Client: A proline just after the first methionine marks one edge of the site on our target, a bacterial tautomerase.

The target sequence is: MPLINVKMTHEDGGASKEQKEALSKGITELFASIFNGRGASSAVVIIEEINTDNYAIGGKTVSNIREESK

The starting design, a 76-residue minibinder, is: DKKKYKDFEIEIEFDDGSVAPLYMQIEKKEKKTTVIVRVSSKNKKMILLLALLAYLIIKIMDDDDVAIVVKRDDDD

Backbone model:
Amino acid sequence: MPLINVKMTHEDGGASKEQKEALSKGITELFASIFNGRGASSAVVIIEEINTDNYAIGGKTVSNIREESK
Amino acid sequence: DKKKYKDFEIEIEFDDGSVAPLYMQIEKKEKKTTVIVRVSSKNKKMILLLALLAYLIIKIMDDDDVAIVVKRDDDD
């Protein structure tokens, strides 16, 4: 039973409900197609939208990284 | 500023406790979309899975008429 964690930055209003539904279904179907049907009914997909103040790369928050790009 | 971004950290955890990570960033600047993908696996099947997963995410997160540029380390 695979667990697929998707963490994304919450930017520009985040991902829509429809996009999250498509991600969950698409990821499950893709995994199952590659692993001979494993996970088709049992894969767990968790989607988290993370405030850019709480997501950091190389010691800089994404909020700061975006500000430096201006 | 007309740039739009979204960063992703995706982990696939298997029944045996092994983990396959995928990092990607989508950047939209006006009419151009740039996608950076980083995969750290030596397993061919896992690389294929992660590459297809990145493609799926791009297709779902972007609207129609988006140009996609993939950067690779070994294009020399």

How do they fit together?

Consultant: Every structure and binding effect here is a computed prediction, and none is measured. The binder's first strand pairs with the target strand from Leu3 to Thr9, while its first helix lies against the target's Gln19 to Phe35 stretch. Mutated residues are always the binder's, and the partners they touch are the target's.

Client: Take phenylalanine in place of Glu11, methionine in place of Gln25 and methionine in place of Leu56. Binder Glu11 pairs its backbone with Asn5, Gln25 grazes Arg66, and Leu56 rests on Gly26 and Ile27. True or false: this design should outperform the start.

Consultant: False, it is predicted to underperform. Positions 11 and 56 keep their partners, but Met25 has no steady contact and binder Lys45 leaves Phe35. No single mutation can be blamed, and the start remains the running best.

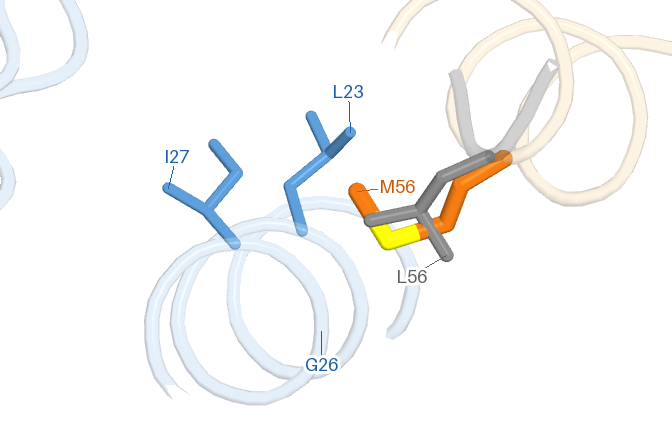
Methionine (orange) in place of Leu56 (gray), with target Leu23, Gly26 and Ile27 in blue. In every panel, a dashed line is a polar contact in that particular model; a bond that most other predictions lack is treated as absent in the text.

Client: Consider methionine in place of Asp7, glutamine in place of Glu9 and tryptophan in place of Ile60. On the strand, Asp7 pairs with Thr9, touches Tyr55 and salt-bridges Arg66, while Glu9 pairs with Lys7. On the helix, Ile60 meets Gln19, Ala22 and Leu23. Does association weaken or strengthen?

Consultant: It weakens in the prediction. The strands stay paired, Met7 reaches Ile57, and Trp60 reaches Met8 and Ala15. These gains may not repay the lost salt bridge and the contacts shed by binder Lys4, Lys6 and Met61.

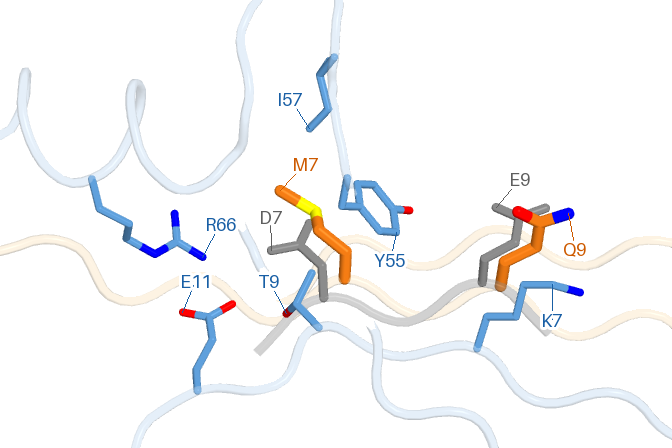
Methionine in place of Asp7 and glutamine in place of Glu9, near target Lys7, Thr9, Tyr55 and Arg66.

Client: With only arginine in place of Ile60, beside Ala22 and Leu23, is binding increased, decreased or unchanged?

Consultant: Greatly decreased, by prediction. No reliable bound arrangement emerges, so there are no contacts to interpret. A long, positive side chain may suit this patch poorly.

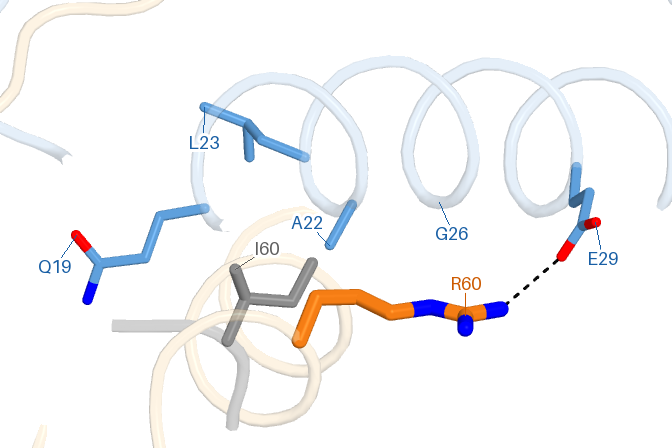
Arginine in place of Ile60, near target Gln19, Ala22 and Leu23.

Client: Take aspartate in place of Glu9, whose backbone pairs with Lys7. True or false: it should beat the running best.

Consultant: True, by a large predicted margin, and it becomes the running best. Asp9 keeps the pairing and adds a backbone hydrogen bond to Tyr55. Binder Lys4 gains a salt bridge with Asp12 and binder Lys6 meets Gly14, though binder Asp15 loses its bridge to Arg38. The shorter side chain perhaps lets the strand settle against Tyr55.

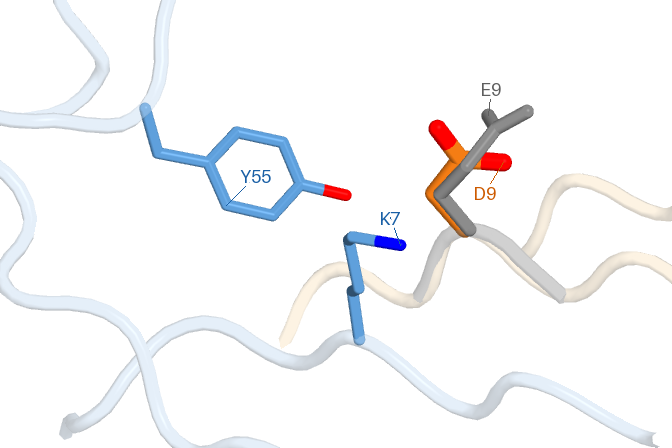
Aspartate in place of Glu9, with target Lys7 and Tyr55.

Client: Keeping Asp9, add isoleucine in place of Glu11, glutamate in place of Ile60 and phenylalanine in place of Met61. The old residues meet Asn5, the Leu23 patch and Gln19, respectively. Is association weaker or stronger?

Consultant: Much weaker as modelled, with no dependable complex. Charge beside Leu23 could contribute, but the three mutations cannot be separated.

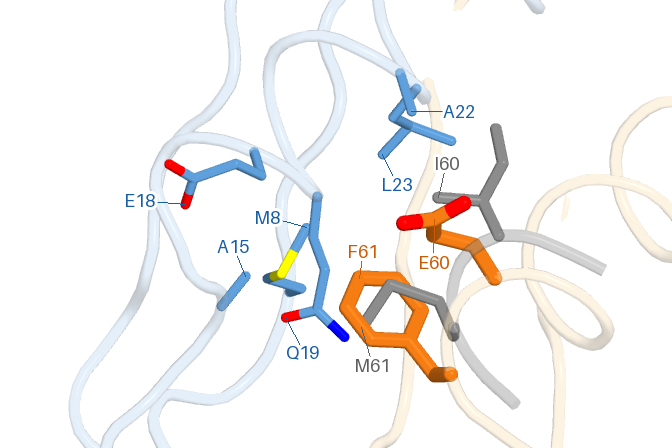
Glutamate in place of Ile60 and phenylalanine in place of Met61, near target Ala15, Gln19 and Leu23.

Client: How would you classify valine in place of Ile10, glutamate in place of Ile60 and arginine in place of Asp64? Ile10 lies against Val6, Ile60 covers the Leu23 patch, and Asp64, in a loop, has no steady partner.

Consultant: Predicted binding is sharply decreased, and the binder's placement is uncertain. Thinning the nonpolar contacts of strand and helix together may be too costly.

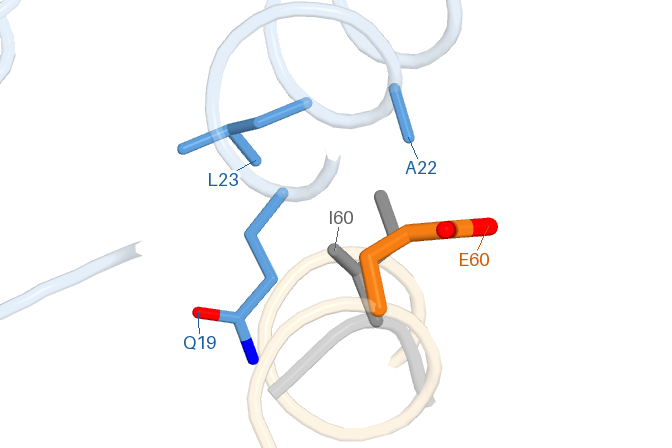
Glutamate in place of Ile60, near target Gln19, Ala22 and Leu23.

Client: Binder Leu53 sits against Ile27 and Leu30 on the target helix. True or false: alanine in place of Leu53 should outperform the running best.

Consultant: False, it is expected to do far worse. No convincing complex forms, probably because a methyl group cannot fill the space leucine occupies between the helices.

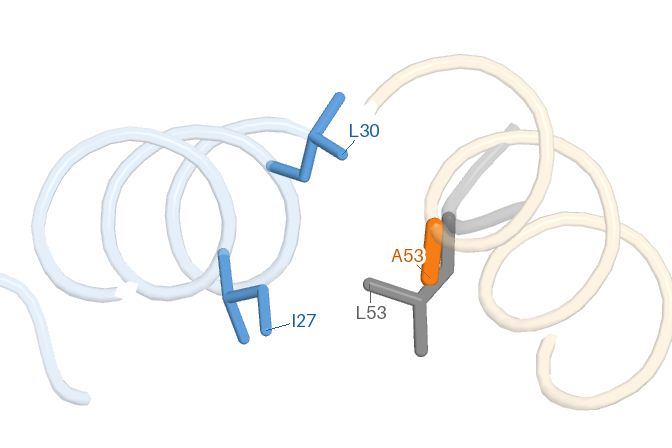
Alanine in place of Leu53, with target Ile27 and Leu30.

Client: Binder Lys6 touches Gly14 and hydrogen-bonds to the backbone of target Glu11. Does asparagine in place of Lys6 weaken or strengthen association?

Consultant: It weakens the computed association. Asn6 bonds to the Thr9 backbone instead, and binder Lys4 loses Asp12. Asparagine seems too short to hold that target loop.

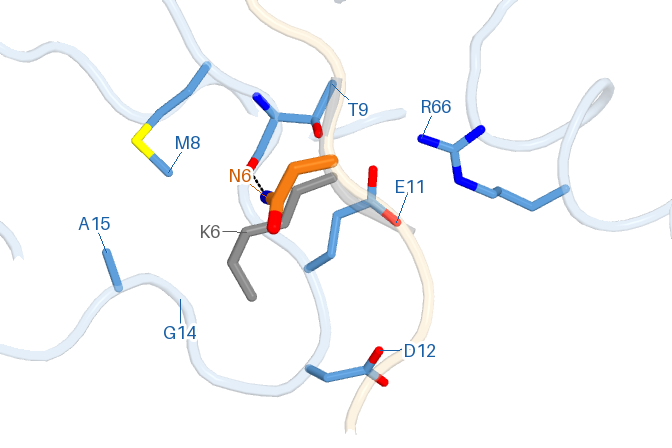
Asparagine in place of Lys6, near target Thr9, Glu11, Asp12 and Gly14.

Client: Classify asparagine in place of Glu13, lysine in place of Leu52 and glutamate in place of Ile60. Glu13 pairs with Leu3, Leu52 touches Leu30, and Ile60 meets Gln19, Ala22 and Leu23.

Consultant: Predicted binding is about unchanged, so the running best stays. Asn13 keeps the pairing and Lys52 still touches Leu30. Glu60 lies on Ala22 and Leu23, with a backbone hydrogen bond to Gln19. The carbon stems of these charged residues may stand in for the old side chains. Glutamate at 60 is therefore tolerable in some company, and cannot alone explain the earlier losses.

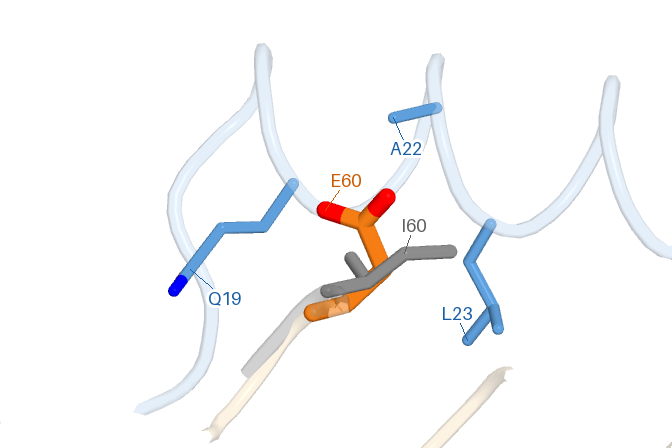
Glutamate in place of Ile60, with target Gln19, Ala22 and Leu23.

Client: Take glutamate in place of Tyr5, tryptophan in place of Phe14 and valine in place of Ile57. Tyr5 leans on Arg66, Phe14 on Phe31 and Phe35, and Ile57 on Leu23. True or false: this design should bind better.

Consultant: False, it is predicted to bind far worse. All three keep their partners, Glu5 adds a salt bridge to Arg66, and Trp14 reaches Pro2. Binder Lys4 loses its salt bridge and Lys6 leaves Gly14, but the contacts hardly explain so large a drop.

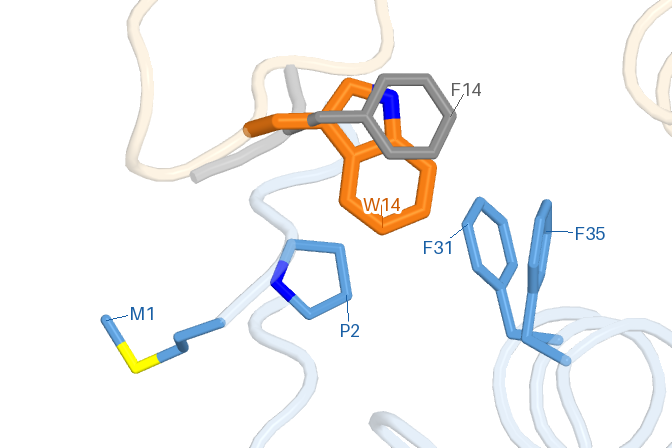
Tryptophan in place of Phe14, near target Pro2, Phe31 and Phe35.

Client: Binder Phe8 presses against Met8 on the target strand. Does methionine in place of Phe8 weaken or strengthen association?

Consultant: It greatly weakens it in the model. The new side chain still meets target Met8, but binder Lys6 shifts from the target loop to Thr9, and Lys4 loses its salt bridge. The rigid ring may brace this end of the strand.

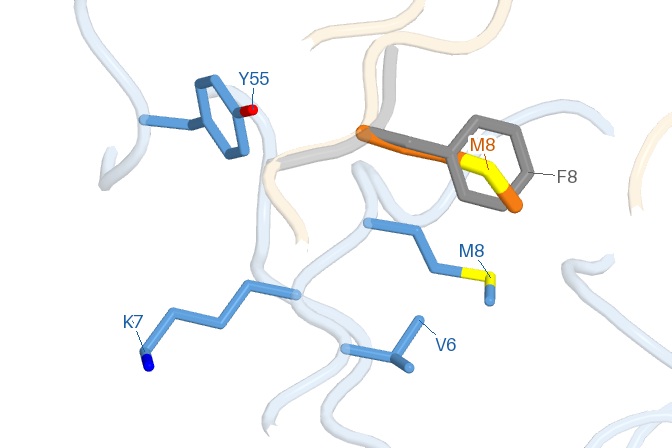
Methionine in place of Phe8, near target Val6, Met8 and Tyr55.

Client: Classify histidine in place of Lys6, the residue that reaches target Glu11 and Gly14.

Consultant: Expected binding is decreased. His6 gives up both contacts and lies against Met8. As with asparagine, lysine's reach and positive charge appear to be missed.

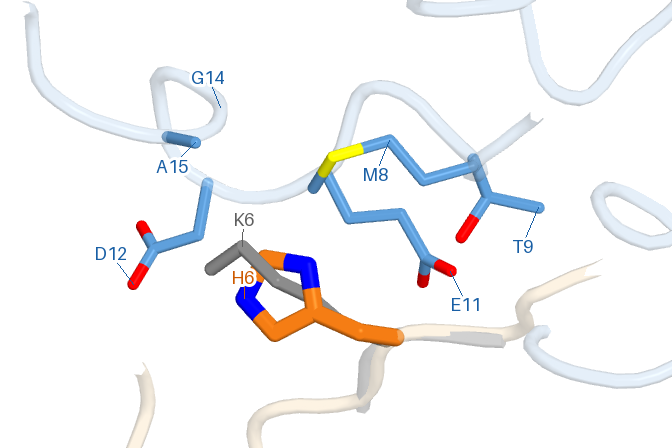
Histidine in place of Lys6, near target Met8, Glu11 and Gly14.

Client: Consider glutamate in place of Lys6, tyrosine in place of Asp7 and tyrosine in place of Phe8. Lys6 holds that same loop, Asp7 meets Thr9, Tyr55 and Arg66, and Phe8 touches Met8. True or false: this should outdo the running best.

Consultant: False, the prediction puts it far behind. Tyr7 adds Ile57 and Val62 but lacks the Arg66 salt bridge, Tyr8 keeps Met8, and binder Asp9 loses its bond to Tyr55. Glu6 sits near target Glu11, so repulsion may contribute.

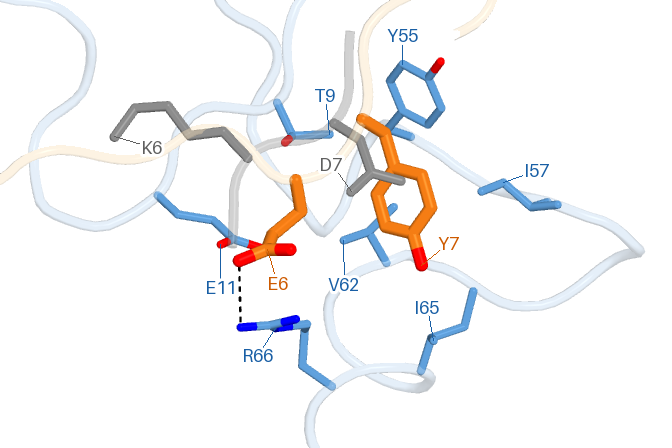
Tyrosine in place of Asp7 and glutamate in place of Lys6, near target Glu11, Tyr55, Val62 and Arg66.

Client: Take alanine in place of Lys4, arginine in place of Lys45 and isoleucine in place of Leu49. Lys4 salt-bridges Asp12, both helix residues touch Ile34 and Phe35, and Leu49 also meets Leu30. Does association weaken or strengthen?

Consultant: It does neither appreciably, as computed, and the running best stays. Ala4 touches Asp12 without the bridge, Arg45 only brushes its partners, and Ile49 trades Leu30 for Phe31, which binder Ile12 also reaches. The bridge looks dispensable, unless the new packing compensates.

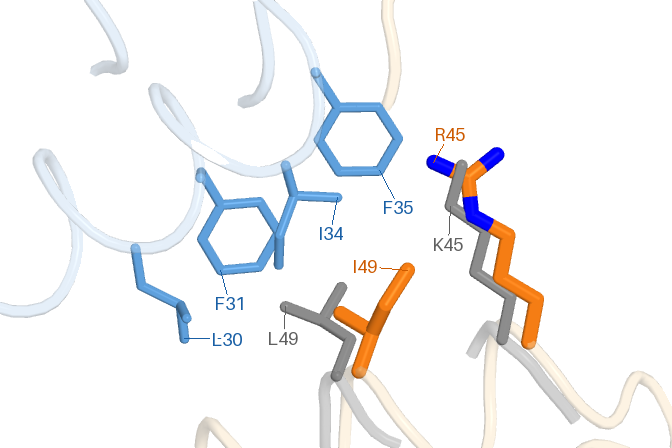
Isoleucine in place of Leu49 and arginine in place of Lys45, with target Leu30, Phe31, Ile34 and Phe35.

Client: Classify glutamine in place of Tyr5, phenylalanine in place of Asp15 and phenylalanine in place of Leu56. Tyr5 touches Arg66, Asp15 bonds from a loop to the Met1 backbone, and Leu56 covers Gly26 and Ile27.

Consultant: Predicted binding is decreased. Gln5 keeps Arg66, Phe15 leaves Met1 for Pro2, Phe31, Phe35, Arg38 and Gly39, and Phe56 trades Ile27 for Leu30. The added bulk may unsettle the fit, since binder Lys4, Lys6 and Lys45 all lose contacts.

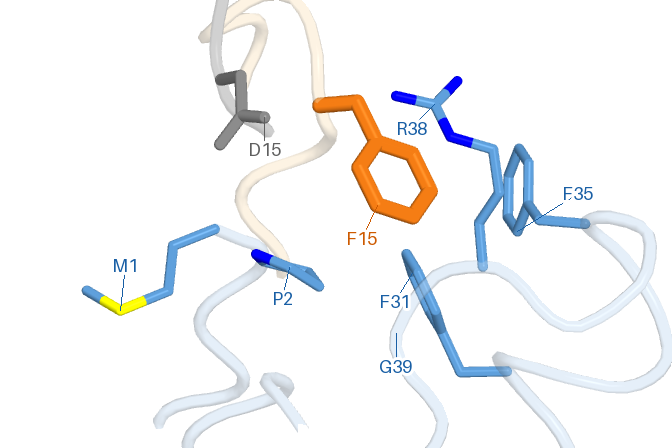
Phenylalanine in place of Asp15, near target Met1, Pro2, Phe31, Phe35 and Arg38.

Client: Consider alanine in place of Asp9, glutamine in place of Met46 and phenylalanine in place of Met61. Asp9 has backbone bonds to Lys7 and Tyr55, Met46 has no steady partner, and Met61 touches Gln19. True or false: this design should outperform the running best.

Consultant: True, it is predicted to bind better, and all three mutations carry forward. Ala9 keeps both bonds and nestles against Tyr55, while Phe61 meets Ala15 and Gln19. Binder Tyr5 and Phe8 gain backbone hydrogen bonds to Asp12 and Tyr55, respectively, and binder Leu48 reaches Ile34. This fits the idea that Tyr55 prefers a small neighbor, though the credit cannot be assigned to one mutation.

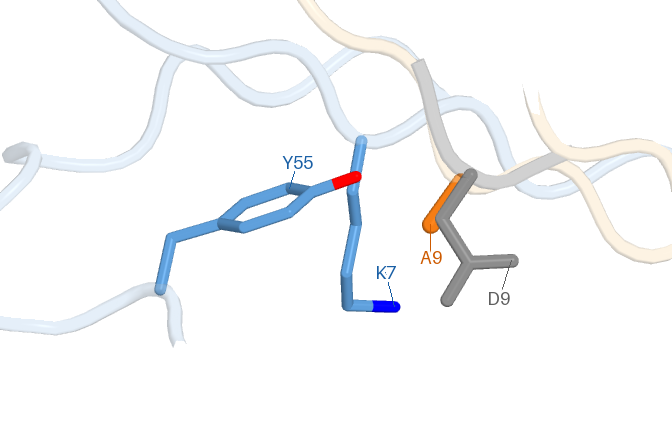
Alanine in place of Asp9, with target Lys7 and Tyr55.

Client: Binder Phe14 lies against Phe31 and Phe35. Does valine in place of Phe14 weaken or strengthen association?

Consultant: It weakens the predicted association greatly. Val14 keeps only Phe31, and although binder Ile12 joins it there, binder Ile57 loses Leu23. Valine is probably too small to span both rings.

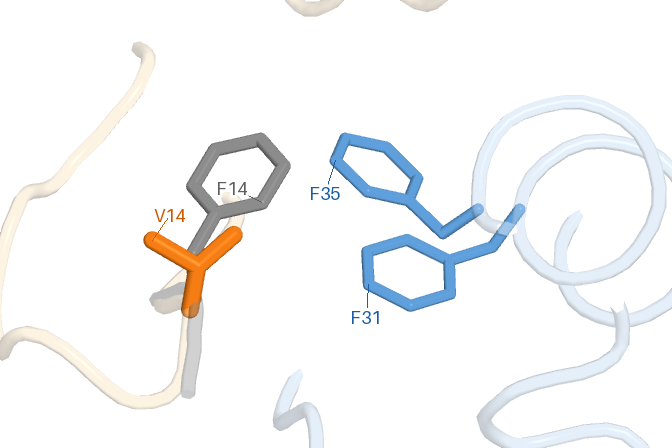
Valine in place of Phe14, with target Phe31 and Phe35.

Client: Which design is best overall?

Consultant: The one with alanine in place of Glu9, glutamine in place of Met46 and phenylalanine in place of Met61. It is predicted to bind far better than the start, with a confidently modelled interface.

Its sequence is: DKKKYKDFAIEIEFDDGSVAPLYMQIEKKEKKTTVIVRVSSKNKKQILLLALLAYLIIKIFDDDDVAIVVKRDDDD

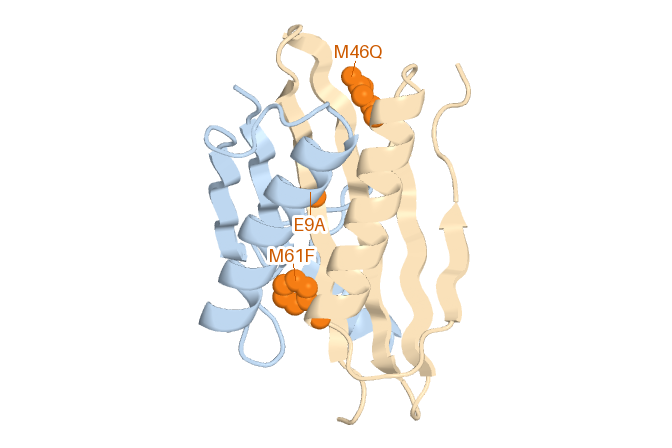
The whole final complex, with the target pale blue, the binder pale orange and side chains that differ from the start as orange spheres.

Client: What does this target want from a binder?

Consultant: The predictions favor a strand paired through binder positions 7, 9, 11 and 13, with a small residue, aspartate or alanine, at 9 beside target Tyr55. They favor phenylalanine at 8 against target Met8, phenylalanine at 14 against target Phe31 and Phe35, and a largely nonpolar helix face with leucine at 53 against target Ile27. Lysine at 6 fares better than its tested replacements, although its loop contacts are absent from the final model. Aspartate at 7 and phenylalanine at 61 have support only from combined mutations.

They disfavor smaller side chains at 8, 14 and 53, arginine at 60, and possibly an acid at 6 near target Glu11. Bulkier residues that simply touch more of the target are no assurance of better predicted binding.